# Designing a minibinder for a bacterial sulfotransferase

The target is a bacterial protein of the sulfotransferase family: MNIAIKQMKTLTVFRATYLEKVVQNNNYNLISGGTPRGGTSILGLLMKYFEFEMGKVHPTVYEDLDFHGVEVANWPELVKRKCKEMPGWSVKMPIATSCLSAFEQSCPMPVFLIIIRNPFSVSKSLIKHDPEYSSDEASYIKGMREALVNYNNFISELSSLSSPYIIVEHEKIMNSPKCFVSELVEVLNIKVDDEKIAQAVSLISRPGYKSIN

The starting binder has 92 residues: MSALEEYKEAKKEFKEELEEADDDSPDLFDIFVKFNKALQELLDDAADDDDDDDDDDDGEEKKEKEKVLLEIFQDFIEGIIEFLIYLAEKKQ

Modelled complex:
Amino acid sequence: MNIAIKQMKTLTVFRATYLEKVVQNNNYNLISGGTPRGGTSILGLLMKYFEFEMGKVHPTVYEDLDFHGVEVANWPELVKRKCKEMPGWSVKMPIATSCLSAFEQSCPMPVFLIIIRNPFSVSKSLIKHDPEYSSDEASYIKGMREALVNYNNFISELSSLSSPYIIVEHEKIMNSPKCFVSELVEVLNIKVDDEKIAQAVSLISRPGYKSIN
Amino acid sequence: MSALEEYKEAKKEFKEELEEADDDSPDLFDIFVKFNKALQELLDDAADDDDDDDDDDDGEEKKEKEKVLLEIFQDFIEGIIEFLIYLAEKKQ
């Protein structure tokens, strides 16, 4: 059951028929990622706001604190433990897109949500937020090249998945945030009312979408 | 031939190979890698142009270069999605 592709206004859903079946279970594992500065904090914010089980998360980046300092080679065992201890354990990890197979092998019901972003926009964000990057042309080129390399790496990982996955462009989220939130709630079977959807739209529409507070 | 024209040809080749590719899956990744490489070479060429720190710069020219880069990289992002769709449809 691996054929249906659903192209929506903001989302592209791979294995859509399988996704519909998986999300009927309240304990599916939502694994979200992208590239560094690719906009994954939007995904983490929404996952927290919609009350996905995320374990002990960092308050503004929404990554699971138990992965700090853990080598990727040890992630399969940690993921298995998380899923056993917390049914429906879900995570936002930008670097997860370089090791999607570790989550797929270790989670009982994985669903992947991947944000992609224009490499030029990635560079601008890196320059703004990462002290390793300055505002000179060499830093812009470095950031864009790193984004291109990251996209080569995760395309191979995505093409190997047997699990359902969803791709969204950061640019479409920014241009159509209400459409994005509505589509995401629909395809992930998130049980919330219109007021909570409207609040989620407001949270991701403001500059510097950070902590929920 | 400009780096932009080389990119356009690499993009055209990528799309044509997607339509005519055999069932040999590894070759499809090589085609995508070639497309990505052409874009990285376009990026290198753009950096060389900026070595000419001619200070007739009036912000307008810089904004136009950024606009072109945004459009080119948007084409690349859309190409990623098209490639993933192609791979998924071939697996049927």

The site spans a helical face of the target, including P119, F120, M144, L148, Y151 and I155, and neighboring strands bearing I5, F14, I116 and I167. Charged E137, R145 and E169 border this largely nonpolar surface, which the binder meets with its second and third helices.

All structures and outcomes here come from computer modelling, with nothing measured. Each design mutates the reference, the best binder so far, and is compared with it.

## 1. What does F32V+I77W do?

Prediction: Computed binding goes down sharply, and the binder can no longer be placed reliably. In the reference, binder F32 rests against target I155, while I77 nestles among I116, P119, Y151 and their neighbors. Valine may be too short, or tryptophan too bulky for such an enclosed spot; the pair cannot tell us which.

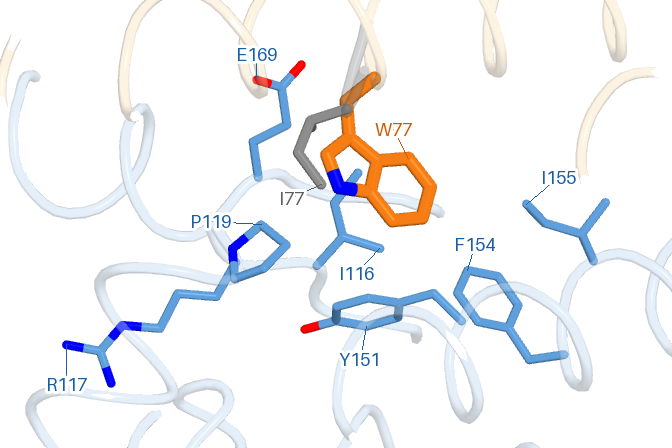
I77W near target I116, P119, Y151 and E169, with the old side chain gray, the new one orange and target residues blue. In every panel, a dashed line is a polar contact in that particular model; the text counts only contacts that most of the models share.

## 2. How does A47W+L87R affect the complex?

Prediction: Computed binding is essentially unchanged, and the reference stays. Binder A47 touches target I141, but tryptophan finds no consistent partner. R87, like the leucine before it, only grazes target S159. Both positions seem peripheral, which may explain the tolerance, even though binder N36 loses its hold on target N152.

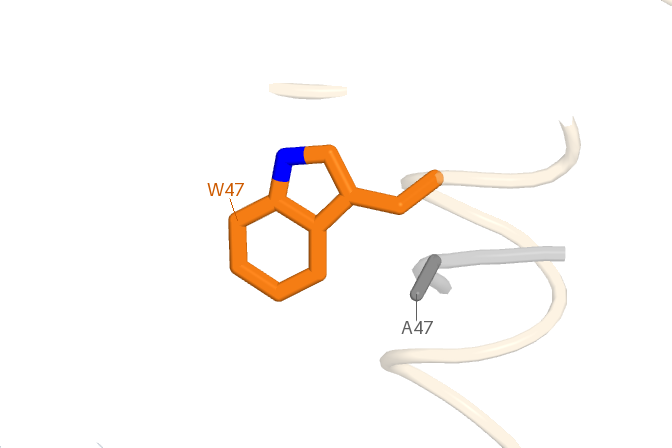
A47W, with the old binder laid onto the new pose and no target residue close enough to draw.

## 3. What happens with N36Y+E66H?

Prediction: The design is predicted to bind better and becomes the reference. Binder N36 hydrogen-bonds to target N152 and the backbone of L148; tyrosine trades those bonds for packing against L148, V149 and N152. H66 keeps the glutamate's contact with target F120 and adds Y140, while binder L69 gains M144 and F73 loses F120. Both new rings plausibly cover more surface, but their contributions cannot be separated.

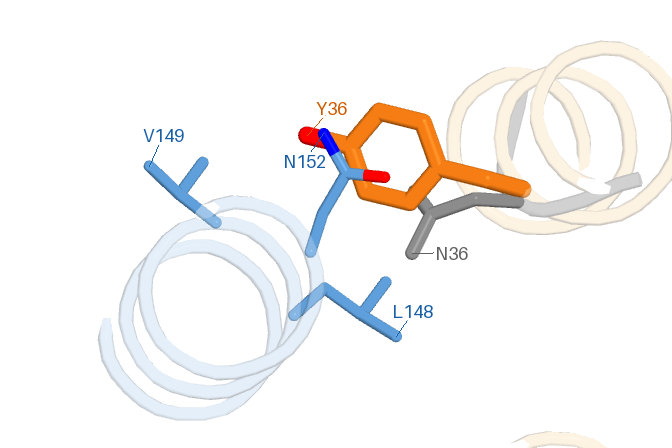
N36Y beside target L148, V149 and N152.

## 4. What is the effect of L43R?

Prediction: The result is a large predicted loss, with no dependable binding arrangement. Binder L43, in the second helix, lies against target I141, M144 and R145. Arginine would put a charge on this greasy patch, beside a target arginine that probably repels it.

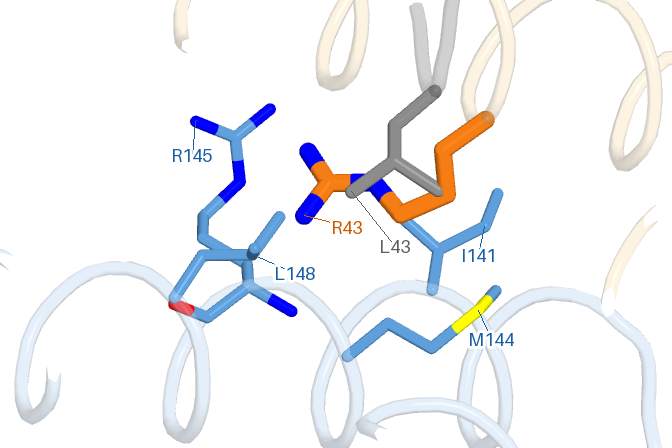
L43R among target I141, M144, R145 and L148.

## 5. How does F76W fare?

Prediction: It is predicted to destabilize the complex. Tryptophan touches target L148 and Y151 just as phenylalanine does, but binder I77 and I80 lose Y151, and I81 loses T12. The larger ring may prop the third helix away from the target.

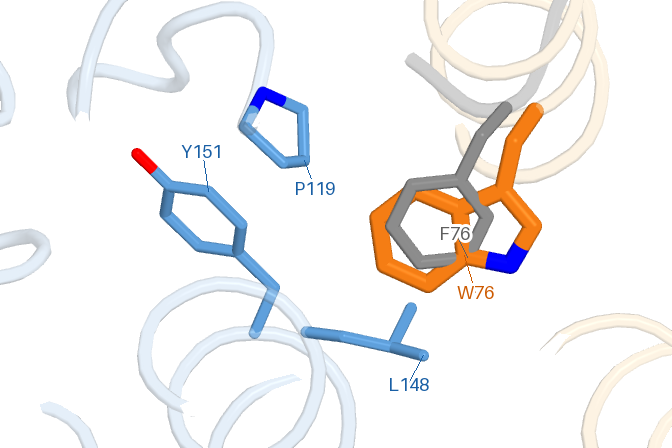
F76W near target P119, L148 and Y151.

## 6. What does Y36D+A88I do?

Prediction: Computed binding falls steeply, and the model settles on no trustworthy complex. Aspartate replaces the binder ring covering target L148, V149 and N152 with a short, charged group. Isoleucine adds bulk where binder A88 sits against target F14. Either could be responsible.

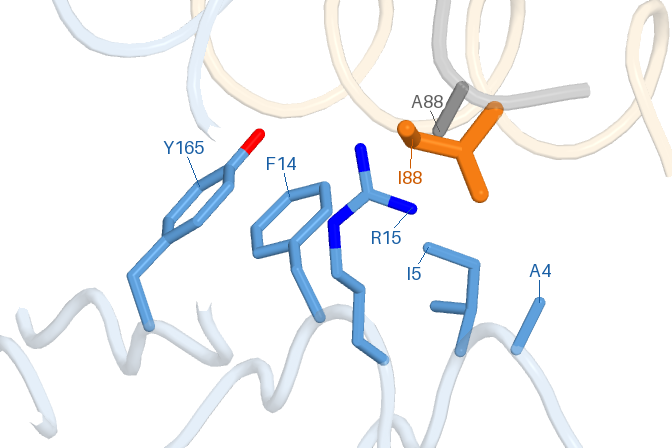
A88I near target I5, F14 and Y165.

## 7. What happens with L84I?

Prediction: This design is predicted to bind worse. Binder L84 contacts target F14, L158 and S159. Isoleucine gives up S159 and reaches I155, Y165 and I167, and binder I85 and E89 gain contacts too, but F29 loses target S156, F76 loses Y151 and I81 loses T12. Branching next to the backbone may shift the helix, so new local contacts need not mean a better overall fit.

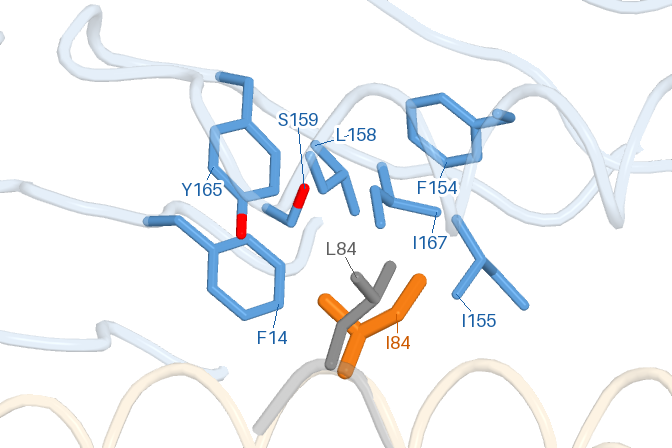
L84I among target F14, I155, L158, Y165 and I167.

## 8. What is the effect of L87F?

Prediction: Computed binding holds level, and the mutation is not kept. Phenylalanine leans on target S159, which leucine only brushes, while binder K91 loses its hydrogen bond to the S159 backbone. The two effects may cancel, and a small polar serine offers a ring little to grip.

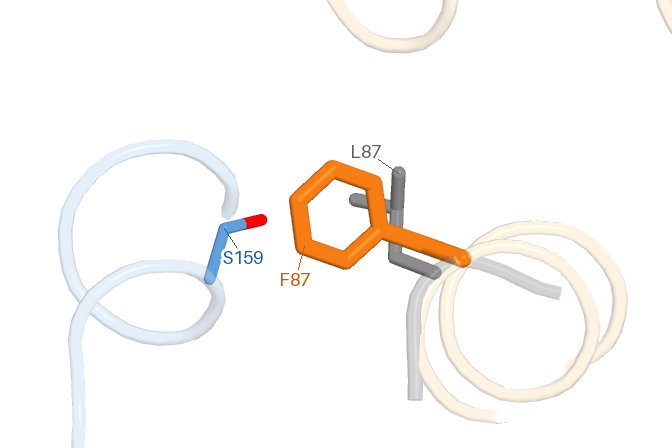
L87F beside target S159.

## 9. How does D50E+F73L affect the complex?

Prediction: There is no appreciable predicted change, so the reference stands. Binder residue 50 remains an acid next to target E137. L73 keeps the phenylalanine's contacts with target P119, M144 and L148 and adds F120. Binder Q74 gains a hydrogen bond to N118, while E78 comes near the like-charged E169. Position 73 appears not to need a ring, though offsetting effects are possible.

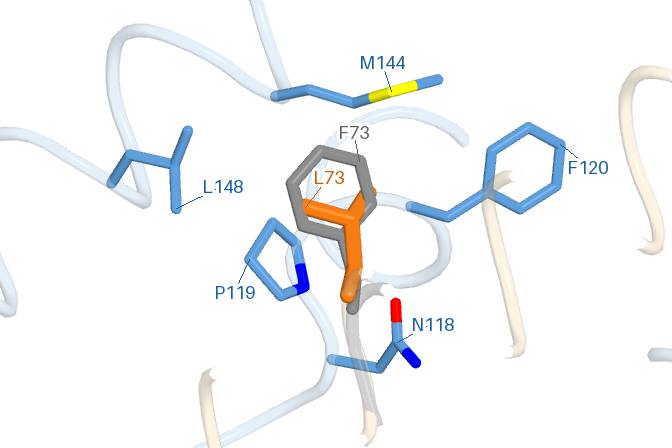
F73L among target P119, F120, M144 and L148.

## 10. How does L84P fare?

Prediction: It brings a large predicted loss and leaves the binder's placement uncertain. Proline removes the leucine that reaches target F14, L158 and S159. It also cannot donate a backbone hydrogen bond, so it probably distorts the binder's third helix.

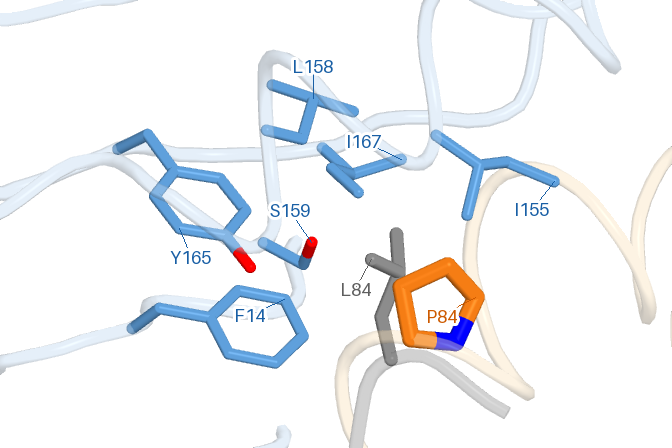
L84P laid onto the reference pose, near target F14, L158 and S159.

## 11. What does F73M do?

Prediction: Computed binding goes up sharply, and this design becomes the reference. Methionine touches the same target residues as phenylalanine, P119, M144 and L148, and binder L70 loses some packing with N118, so the contacts do not explain the gain. A flexible, unbranched side chain may fit this nonpolar hollow better than a rigid ring or a branched leucine.

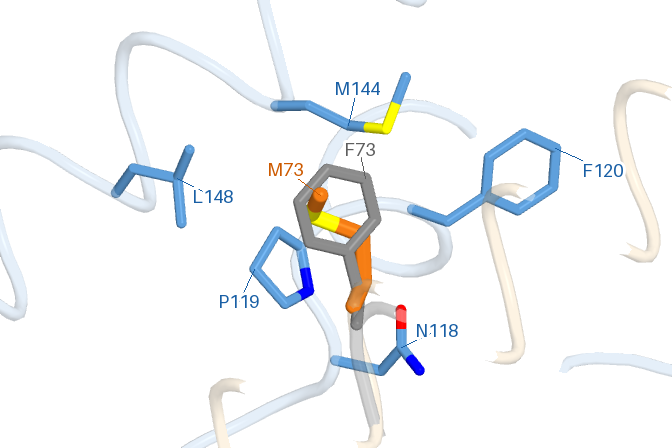
F73M among target P119, F120, M144 and L148.

## 12. What happens with L70E+Q74G?

Prediction: The pair is predicted to destabilize the complex. Binder E70 keeps the leucine's backbone hydrogen bond to target N118 and its contact with F120. Glycine forfeits the hydrogen bonds from binder Q74 to target N118 and E169, and may loosen the helix. Binder F76, I77 and I81 also shed contacts. Neither mutation can be singled out from this design alone.

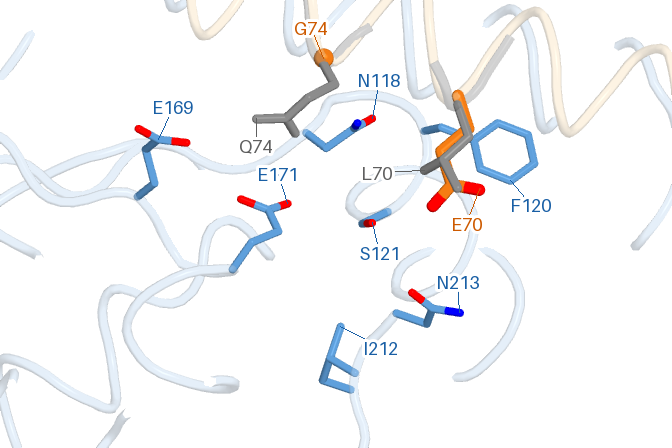
L70E+Q74G near target N118, F120, E169 and E171.

## 13. What is the effect of Y36F+L84W?

Prediction: Computed binding drops a long way. Without tyrosine's hydroxyl, binder F36 keeps target L148 and N152 but loses V149. W84 retains F14, L158 and I167 and spreads to I116, F154 and I155, while binder I81 loses T12 and I167, and I77 loses N118. Tryptophan may crowd out its neighbors, although the missing hydroxyl could also matter.

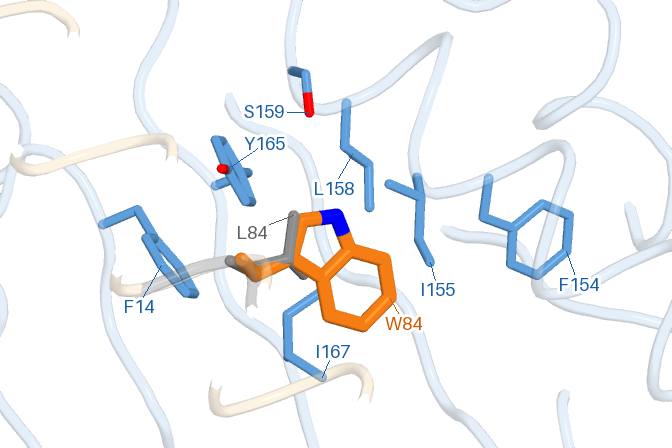
L84W among target F14, F154, I155, L158 and I167.

## 14. How does Y36L+L84Y fare?

Prediction: The design is predicted to bind much worse, with no reliable docked structure. Leucine removes the binder's ring over target L148, V149 and N152, while tyrosine brings bulk and a hydroxyl to nonpolar F14, L158 and I167. Every replacement of L84 so far accompanies a loss, but position 36 may share the blame here.

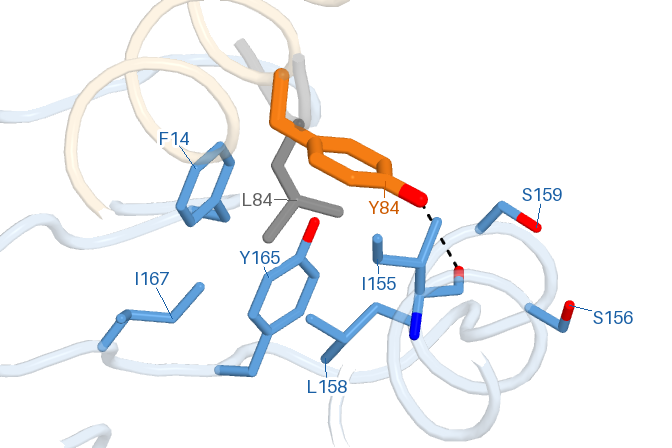
L84Y near target F14, L158, Y165 and I167.

## 15. What does L70E do by itself?

Prediction: Computed binding goes down. The binder's backbone hydrogen bond to target N118 and its contact with F120 both persist, so the contacts give no explanation. A carboxylate is probably a poorer partner than leucine for the F120 ring. The loss in design 12 therefore need not come from Q74G.

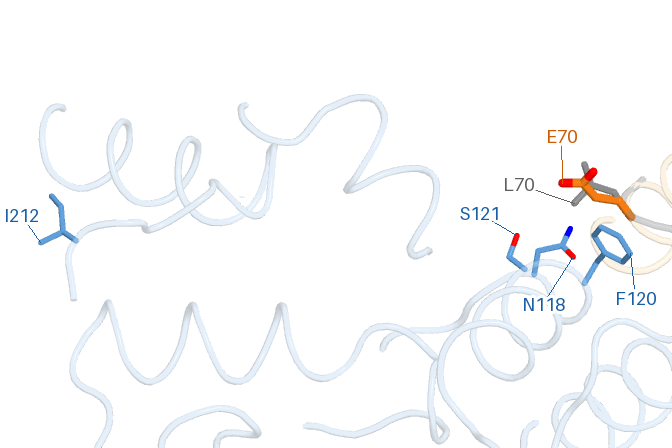
L70E near target N118, F120 and S121.

## 16. What does Y36D do by itself?

Prediction: The outcome is a large predicted loss. Binder D36 hydrogen-bonds to target N152 but gives up the tyrosine's contacts with L148 and V149. That bond apparently cannot repay the lost coverage and a charge beside nonpolar residues. Y36D could account for the loss in design 6, leaving the effect of A88I unknown.

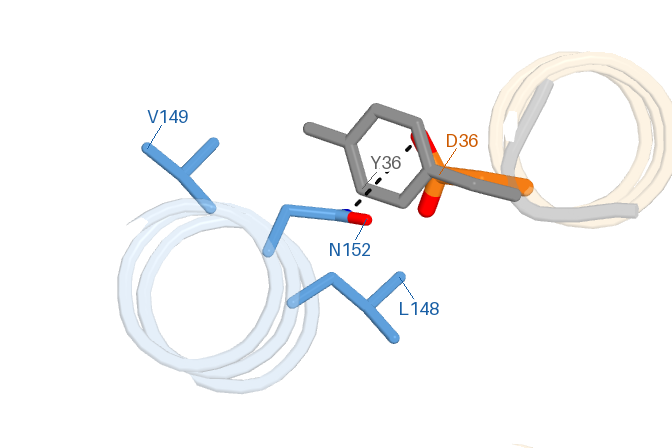
Y36D beside target L148, V149 and N152.

## 17. What happens with M73E?

Prediction: It is predicted to destabilize the complex severely, and no convincing bound structure emerges. Glutamate is close to methionine in length, but would bury a charge among target P119, M144 and L148. With phenylalanine, leucine and methionine all accommodated, this binder position appears to require a nonpolar side chain.

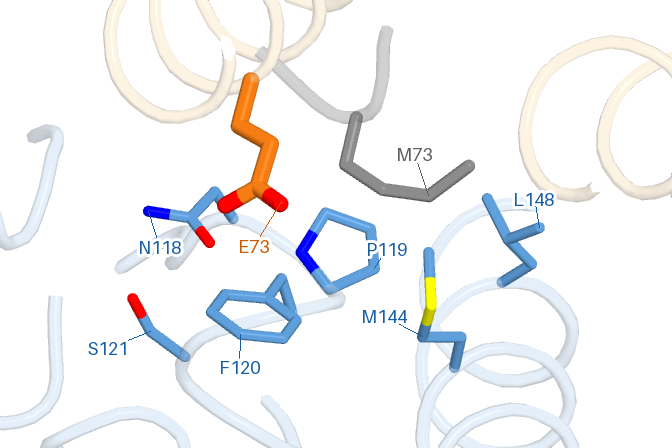
M73E among target P119, F120, M144 and L148.

## Which design comes out best?

Design 11, carrying N36Y+E66H+F73M, is predicted to bind far better than the starting binder, and its interface is modelled with confidence.

Its sequence is: MSALEEYKEAKKEFKEELEEADDDSPDLFDIFVKFYKALQELLDDAADDDDDDDDDDDGEEKKEKHKVLLEIMQDFIEGIIEFLIYLAEKKQ

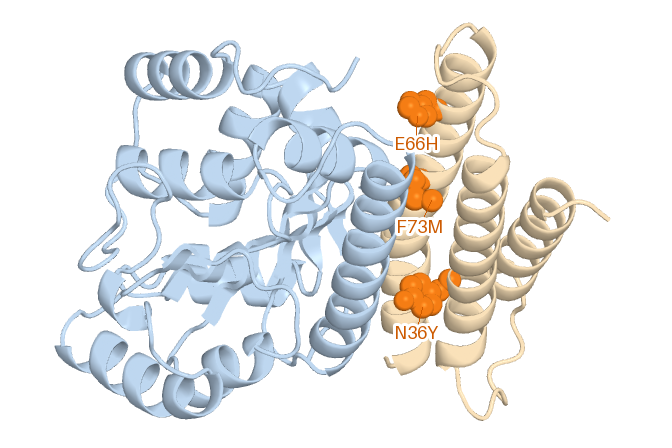
The final complex, with the target pale blue, the binder pale orange and side chains that differ from the start as orange spheres.

## What does this target want from a binder?

The predictions favor a closely fitted nonpolar core spread over two helices. At binder position 73 they prefer methionine against target P119, M144 and L148. They favor leucine at 43 against I141 and M144, at 70 against F120, and at 84 against F14 and L158, with phenylalanine at 76 beside Y151. Tyrosine at 36, covering L148 and V149, and histidine at 66, beside F120 and Y140, are favored as a pair.

Binder I77, I80 and I81 complete the modelled core. Around it, D44 forms a salt bridge with target R145, and Q74 hydrogen-bonds to N118 and E169, though none of these binder residues is tested alone. Positions 47, 50 and 87 appear tolerant but show no predicted gain.

The predictions argue against arginine at 43, an acid at 36, 70 or 73, tryptophan at 76, and isoleucine or proline at 84. Large aromatics at 84 and tryptophan at 77 are also suspect, although they appear only in pairs. Overall, the predictions favor side chains that fit without disturbing their neighbors over those that simply touch more of the target.